Interviewer: What surface of the target does the binder cover?

Designer: A mostly helical patch on a Prevotellaceae nucleotidyltransferase substrate binding protein of the HI0074 family. An acidic stretch runs into a small hydrophobic spot, beside a helix end and loop bearing arginines. Every structure and outcome here is computed, so each statement about binding is a prediction rather than a measurement.

Interviewer: The target sequence is: MTNDSVEPRWHQRLATFRKALARLGEVVELHRTRPLTALEKDGMVQRFEYTQELAWKVLKNYLEYQGEIRLGGSRDTIRQAFAMGIIANTDPWFDMLESRNETSHVYDEDTEEDVIDKIMVTFYPILCELQQSLTDLENKD

The starting nanobody, numbered sequentially along its chain, is: QVQLQESGGGLVQAGGSLRLSCAASGNERYNRVIGWYRQAPGKEREFVAAIDSEGNTNYADSVKGRFTISRDNAKNTVYLQMNSLKPEDTAVYYCASSSQKYWGQGTQVTVSS

The predicted pose of the binder on its target:
């Protein structure tokens, strides 16, 4: 059996990540032009949560493709991605994981607005940087 | 409930520098993130830069490398250092609180060629 014509799993995951990131970006752009409604805030957080999940998965798929067999979880994946130079800093990535857990477990307006602020200033930009880094890696192969 | 006051605008030659200040007072919940926006005549208001209470920053591509946002939490003041100014930077500059609920009245920046 040959898989020469089959896209690597991380390429397929990267394509899905791009789409999710674009949908999150729509709400980020909207927020830059006007205040969001309550429904739009909920939508931004929902789009952020699944975009972040895909970011973790594509990083894991890429690292497995490069030969990393035993990644324990999201923190191990982030550390290895930093060690390989795929991401520039681990701290904002760890903060992103913590913020996702907060929105997944307890919802209130203050927690949601704190996460939205972090998405606007820190999280969306680093997700965009990851997309670019992985795109560059995809093009080299 | 939140007051934002911009200052530091003026007329400057292209290539020059200006430093804008945004003094925030009132409910500290709305000053966790402070952003700068600008609006040129006949154009929509656009994002320039933002800073959170931890010092993380984000910039519009058009100003990266030329503008620096900073804050002094003790004074509740956010600064925008604008270097290498271009005529295209001519606009009214506004600061805004988190969620863009509160806006300053704006300060004019005019860059002459």
């Amino acid at each position: 059996m040959t898989n020469d014509s089959v896209e690597p799993r991380w390429h397929q995951r990267l394509a899905t990540f791009r789409k999710a990131l674009a949908r999150l970006g729509e709400v980020v752009e909207l927020h830059r032009t006007r205040p969001l409604t309550a429904l739009e805030k909920d939508g931004m957080v929902q789009r952020f949560e699944y975009t972040q999940e895909l970011a973790w998965k594509v990083l894991k798929n890429y690292l497995e493709y490069q030969g990393e067999i035993r990644l324990g979880g999201s923190r191990d994946t982030i550390r290895q991605a930093f060690a390989m130079g795929i991401i520039a800093n681990t701290d904002p990535w760890f903060d992103m994981l913590e913020s996702r857990n907060e929105t997944s477990h307890v919802y209130d307006e203050d927690t949601e607005e704190d996460v939205i602020d972090k998405i606007m200033v820190t999280f969306y930009p680093i997700l965009c940087e990851l997309q670019q880094s992985l795109t560059d890696l995809e093009n080299k192969d | 409930q939140v007051q934002l006051q911009e200052s530091g605008g003026g007329l400057v030659q292209a290539g020059g520098s200006l430093r804008l200040s945004c003094a925030a007072s009132g409910n500290e919940r709305y000053n966790r993130v402070i952003g700068w926006y600008r609006q040129a005549p006949g154009k929509e208001r656009e994002f320039v830069a933002a800073i959170d209470s931890e010092g993380n920053t984000n910039y519009a591509d058009s100003v990266k490398g030329r503008f620096t946002i900073s804050r002094d939490n003790a004074k509740n003041t956010v600064y925008l250092q604008m270097n290498s100014l271009k005529p295209e930077d001519t606009a009214v500059y506004y600061c805004a609180s988190s969620s863009q609920k509160y806006w300053g009245q704006g300060t004019q920046v005019t860059v002459s060629s």

How do they meet?

Designer: The binder's Arg29 and Arg32 form salt bridges with the target's acidic stretch, which includes Asp110, Glu113, Asp114 and Asp117. Binder Val33 and Asn58 rest on target Val121, while Phe47 and Gln100 reach the region from target His31 to Pro35. This is our baseline, and edits always refer to the binder.

Interviewer: What does N56L do in CDR2?

Designer: Predicted affinity falls. Asn56 only grazes target Val121 and Thr122, and with leucine there is no reliable pose. Such light contact doesn't explain the loss.

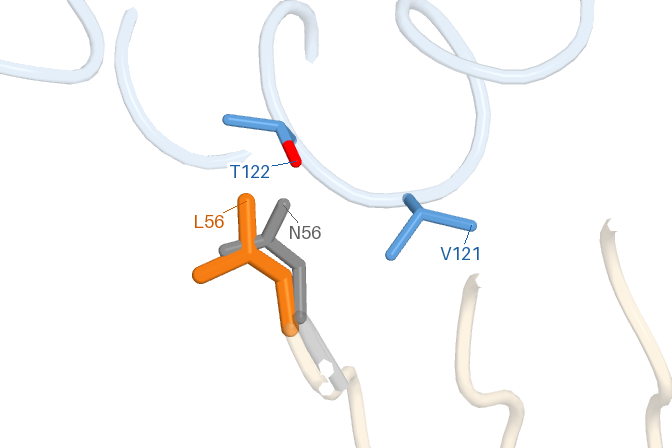
N56L near target Val121 and Thr122, with the old side chain gray, the new one orange and target residues blue. In every panel, a dashed line is a polar contact in that particular model; some don't hold up in repeat predictions, and the text doesn't count them.

Interviewer: And V33Q with A50L?

Designer: The pair is computed to be unfavorable. Val33 in CDR1 lies against target Asp117 and Val121, and Ala50 in CDR2 brushes Val121. The candidate has no dependable pose. Glutamine may be too polar there, or leucine the wrong shape.

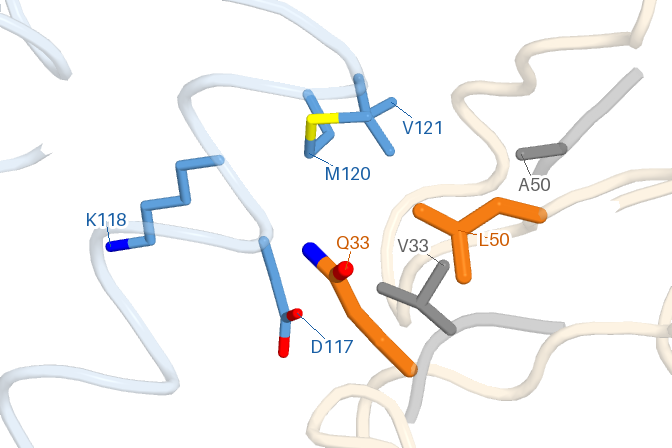
V33Q and A50L near target Asp117, Met120 and Val121.

Interviewer: What about V33G with D52N?

Designer: Predicted affinity drops, and the pose is uncertain. Glycine removes Val33's packing side chain, while asparagine neutralizes Asp52 at the edge of target Val121 and Thr122. Losing the valine may matter, but it isn't isolated.

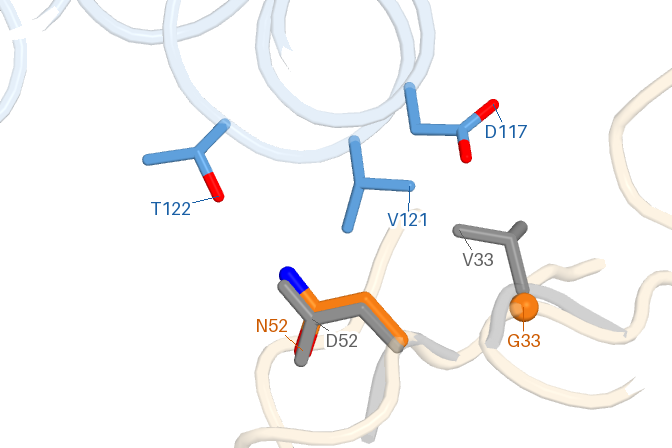
V33G and D52N, laid onto the earlier pose, near target Asp117, Val121 and Thr122.

Interviewer: How do N58S, Y59M and S98K fare?

Designer: Predicted affinity rises sharply, making this the baseline. In CDR3, Ser98 hardly met target Asp117, whereas Lys98 forms a salt bridge with Asp114, hydrogen-bonds to Asp110's backbone and lies along Asp110 and Glu113. Binder Tyr30 and Ser99 gain contacts too, though Arg29 loses its Asp110 bridge. Ser58 gives up a hydrogen bond to target Met120's backbone, and position 59 makes no lasting contact either way. A positive charge among acids is the likeliest explanation, though the edits come together.

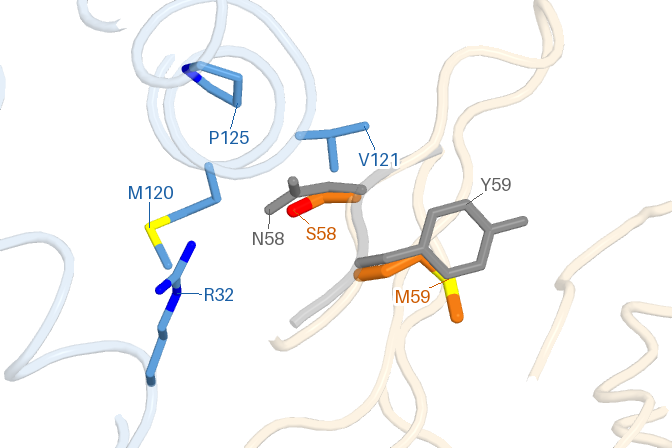
N58S and Y59M near target Arg32, Met120 and Val121.

Interviewer: What happens with D52E, T57N and S99M?

Designer: They are computed to be unfavorable. Ser99's side chain hydrogen-bonds into the acidic helix, where it meets target Glu113 and Asp117. Methionine packs more widely, reaching target His31 and Ile116, but cannot make those side-chain bonds. Glu52 gains a bond to target Thr122 yet approaches the like-charged Asp95, and position 57 stays peripheral. Lost bonds or repulsion could outweigh the extra packing.

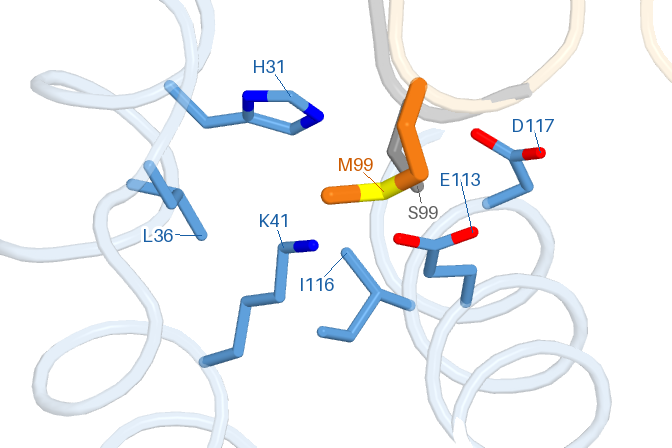
S99M among target His31, Glu113, Ile116 and Asp117.

Interviewer: And A50P, K98R and S99G?

Designer: Here predicted affinity falls. Pro50 packs against target Val121, and Arg98 bridges Asp114 and Asp117 but leaves Asp110. Gly99 loses the serine's hydrogen bonds, and binder Tyr30 also lets go of Asp110. I infer a looser hold on the acidic helix.

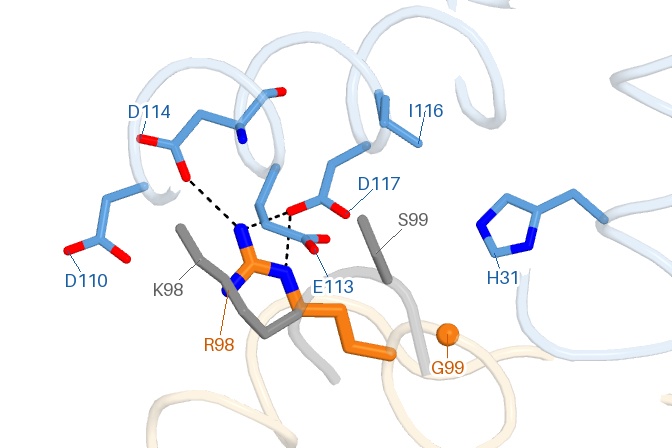
K98R and S99G near target Asp110, Glu113, Asp114 and Asp117.

Interviewer: What comes of R29Y, R32N and S58M?

Designer: A steep fall in predicted affinity, with no trustworthy pose. Both CDR1 arginines paired with target Asp114, so removing their charges plausibly hurts. Methionine also adds bulk where Ser58 met target Val121.

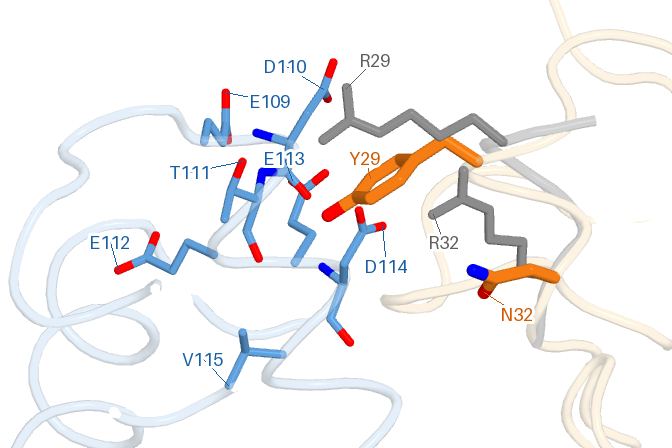
R29Y and R32N, laid onto the earlier pose, near target Asp110, Thr111 and Asp114.

Interviewer: How about S99R with Q100V?

Designer: That is computed to be strongly unfavorable, and no clear pose emerges. Arginine may be too large for Ser99's place against target Glu113 and Asp117, despite its complementary charge. Valine cannot reproduce Gln100's side-chain hydrogen bonding at target His31.

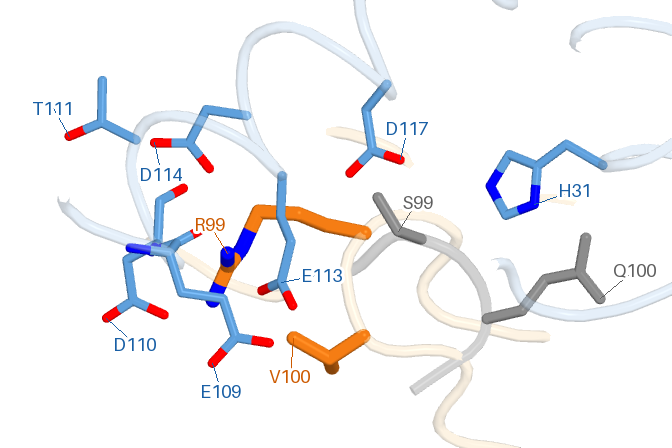
S99R and Q100V, laid onto the earlier pose, near target His31, Glu113 and Asp117.

Interviewer: What do S58N and K101R do?

Designer: Predicted affinity rises, and both edits enter the baseline. The restored Asn58 regains its bond to target Met120's backbone. In CDR3, Lys101 paired with target Glu113, while arginine's broader charged group reaches Asp110 as well. Either could account for the gain.

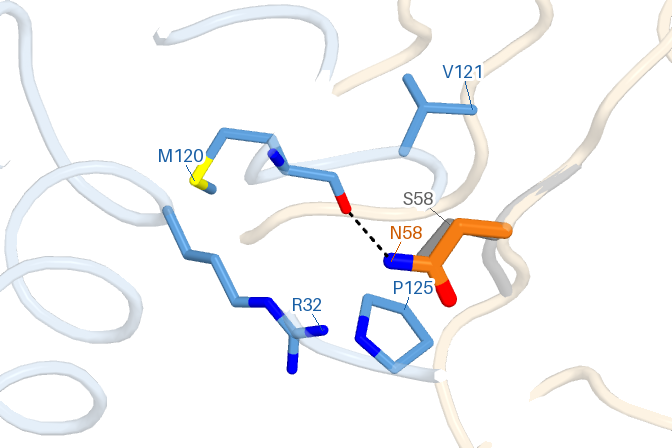
S58N near target Arg32, Met120 and Val121.

Interviewer: And R29K alone?

Designer: Predicted affinity is essentially unchanged, so the baseline keeps arginine. Arg29 packed against target Asp110 and bridged Asp114, while lysine only skims Asp114. That bridge seems dispensable, at least with the positive charge retained.

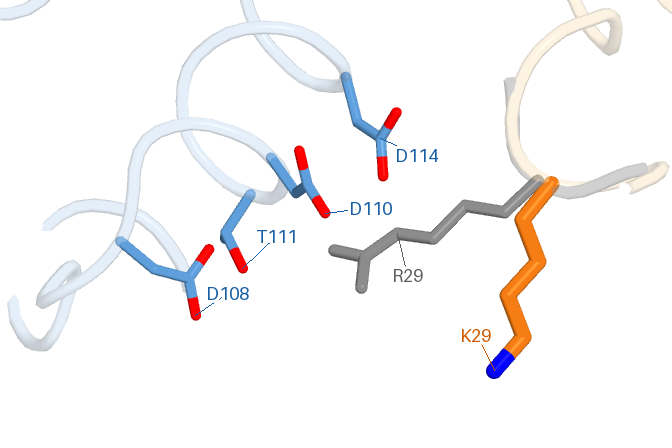
R29K near target Asp110, Thr111 and Asp114.

Interviewer: What about N56S, K98Y and S99R?

Designer: Predicted affinity falls steeply, and the pose is unresolved. Tyrosine removes the charge Lys98 offered target Asp114, and arginine again displaces Ser99 from Glu113 and Asp117. These seem likelier causes than the edit at the lightly engaged Asn56.

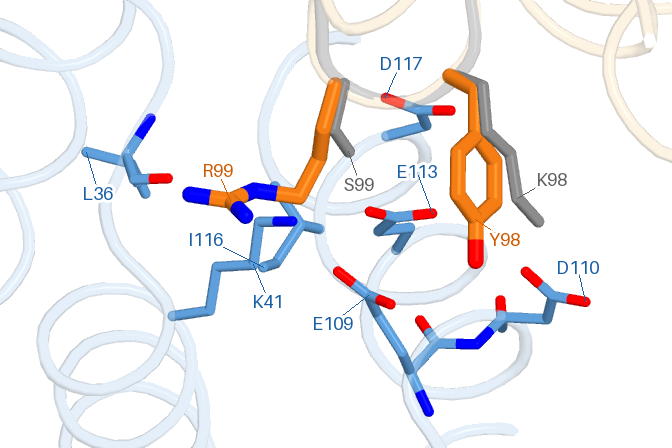
K98Y and S99R, laid onto the earlier pose, near target Asp110, Glu113 and Asp117.

Interviewer: How does R29K do alongside K98R?

Designer: The combination is computed to be unfavorable. Arg98 keeps lysine's contacts and adds salt bridges to target Asp110 and Glu113, while Lys29 just brushes Asp110 and binder Gln100 slips off target Arg34. Since R29K alone is neutral, suspicion falls on Arg98 or the pairing, though the contacts don't clearly say why.

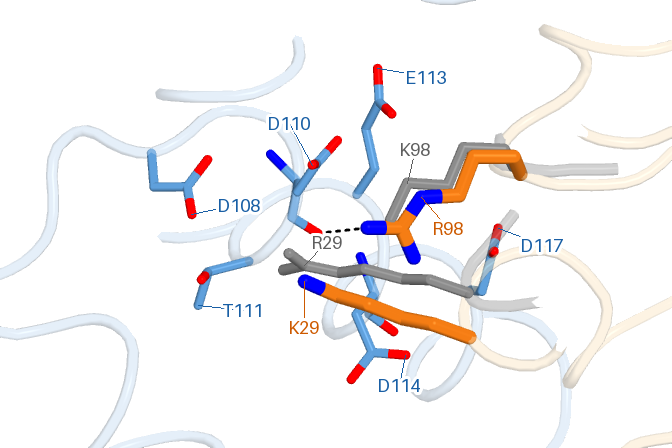
R29K and K98R near target Asp110, Glu113 and Asp114.

Interviewer: What does R101W do?

Designer: This single edit sends predicted affinity far down. Arg101 bridged target Asp110 and Glu113, and with tryptophan no convincing pose remains. A bulky, uncharged ring probably suits those acids poorly.

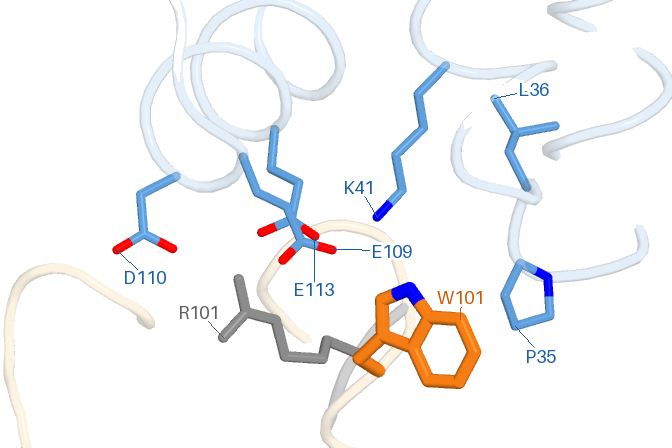
R101W, laid onto the earlier pose, near target Glu109, Asp110 and Glu113.

Interviewer: And A50I?

Designer: It is computed to be favorable and joins the baseline. Alanine scarcely reached target Val121, but isoleucine packs against both Met120 and Val121, and binder Asp52 now settles on Val121 too. It appears to fill a hydrophobic gap. The earlier leucine and proline came with other edits, so their own effects are unknown.

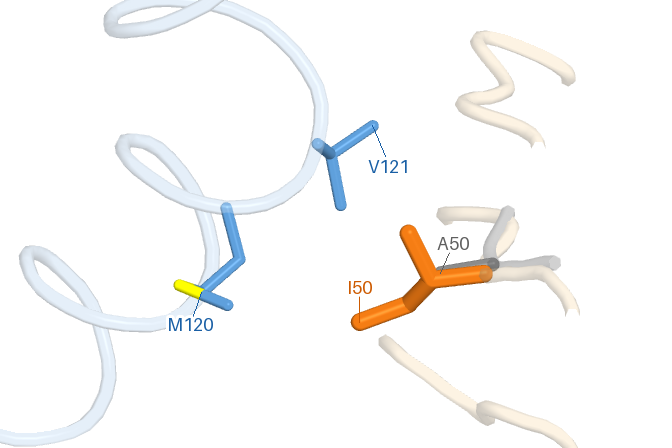
A50I beside target Met120 and Val121.

Interviewer: What about V33N, I50W and N58L?

Designer: Together they are computed to be highly unfavorable, leaving no credible pose. Asparagine makes Val33's spot against target Asp117 polar, tryptophan may overfill the space at Met120 and Val121, and leucine loses Asn58's bond to Met120's backbone. I can't apportion the loss.

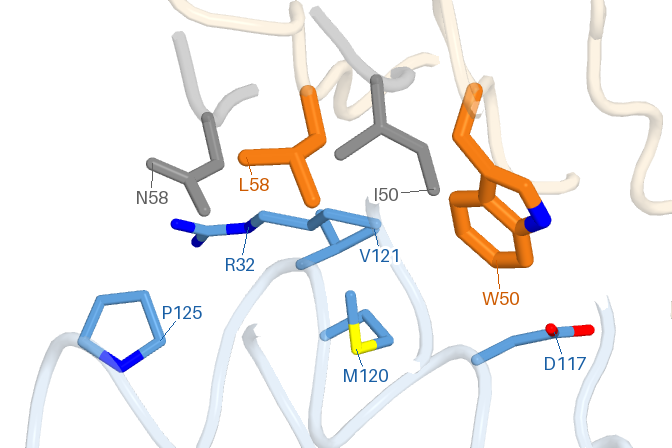
I50W and N58L near target Asp117, Met120 and Val121.

Interviewer: Which design is best overall?

Designer: The one carrying A50I, Y59M, S98K and K101R, with a confidently modelled interface and predicted affinity far above the start: QVQLQESGGGLVQAGGSLRLSCAASGNERYNRVIGWYRQAPGKEREFVAIIDSEGNTNMADSVKGRFTISRDNAKNTVYLQMNSLKPEDTAVYYCASKSQRYWGQGTQVTVSS

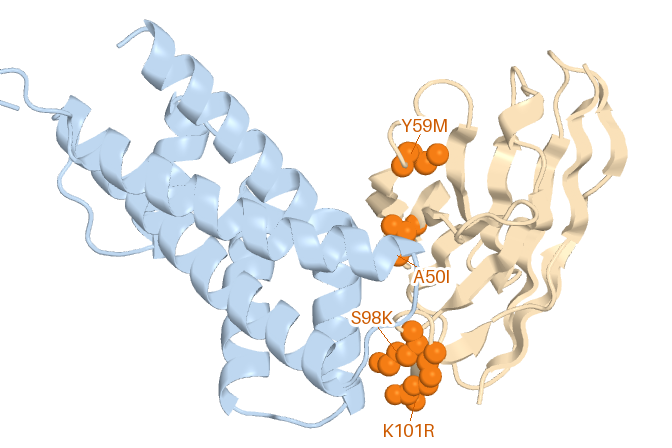
The whole final complex, with the target pale blue, the binder pale orange and side chains that differ from the start as orange spheres.

Interviewer: So what does this target want from a binder?

Designer: The predictions favor positive charge facing target Asp110, Glu113 and Asp114, best supplied here by binder Lys98 and Arg101, with arginine or lysine at 29. They favor small, hydrogen-bonding Ser99 against Glu113 and Asp117, and Gln100 at His31. At target Met120 and Val121, they favor hydrophobic Ile50 with Asn58 bonding to the backbone. Binder Val33 on Asp117 and Phe47 on target Arg32 complete the interface, while Met59 may simply be a passenger.

They disfavor tryptophan at 101 and leucine at 56. Less certainly, because those edits come in groups, they argue against replacing Val33 or Ser99, stripping CDR1 of its positive charges, arginine at 98 and very large side chains at 50.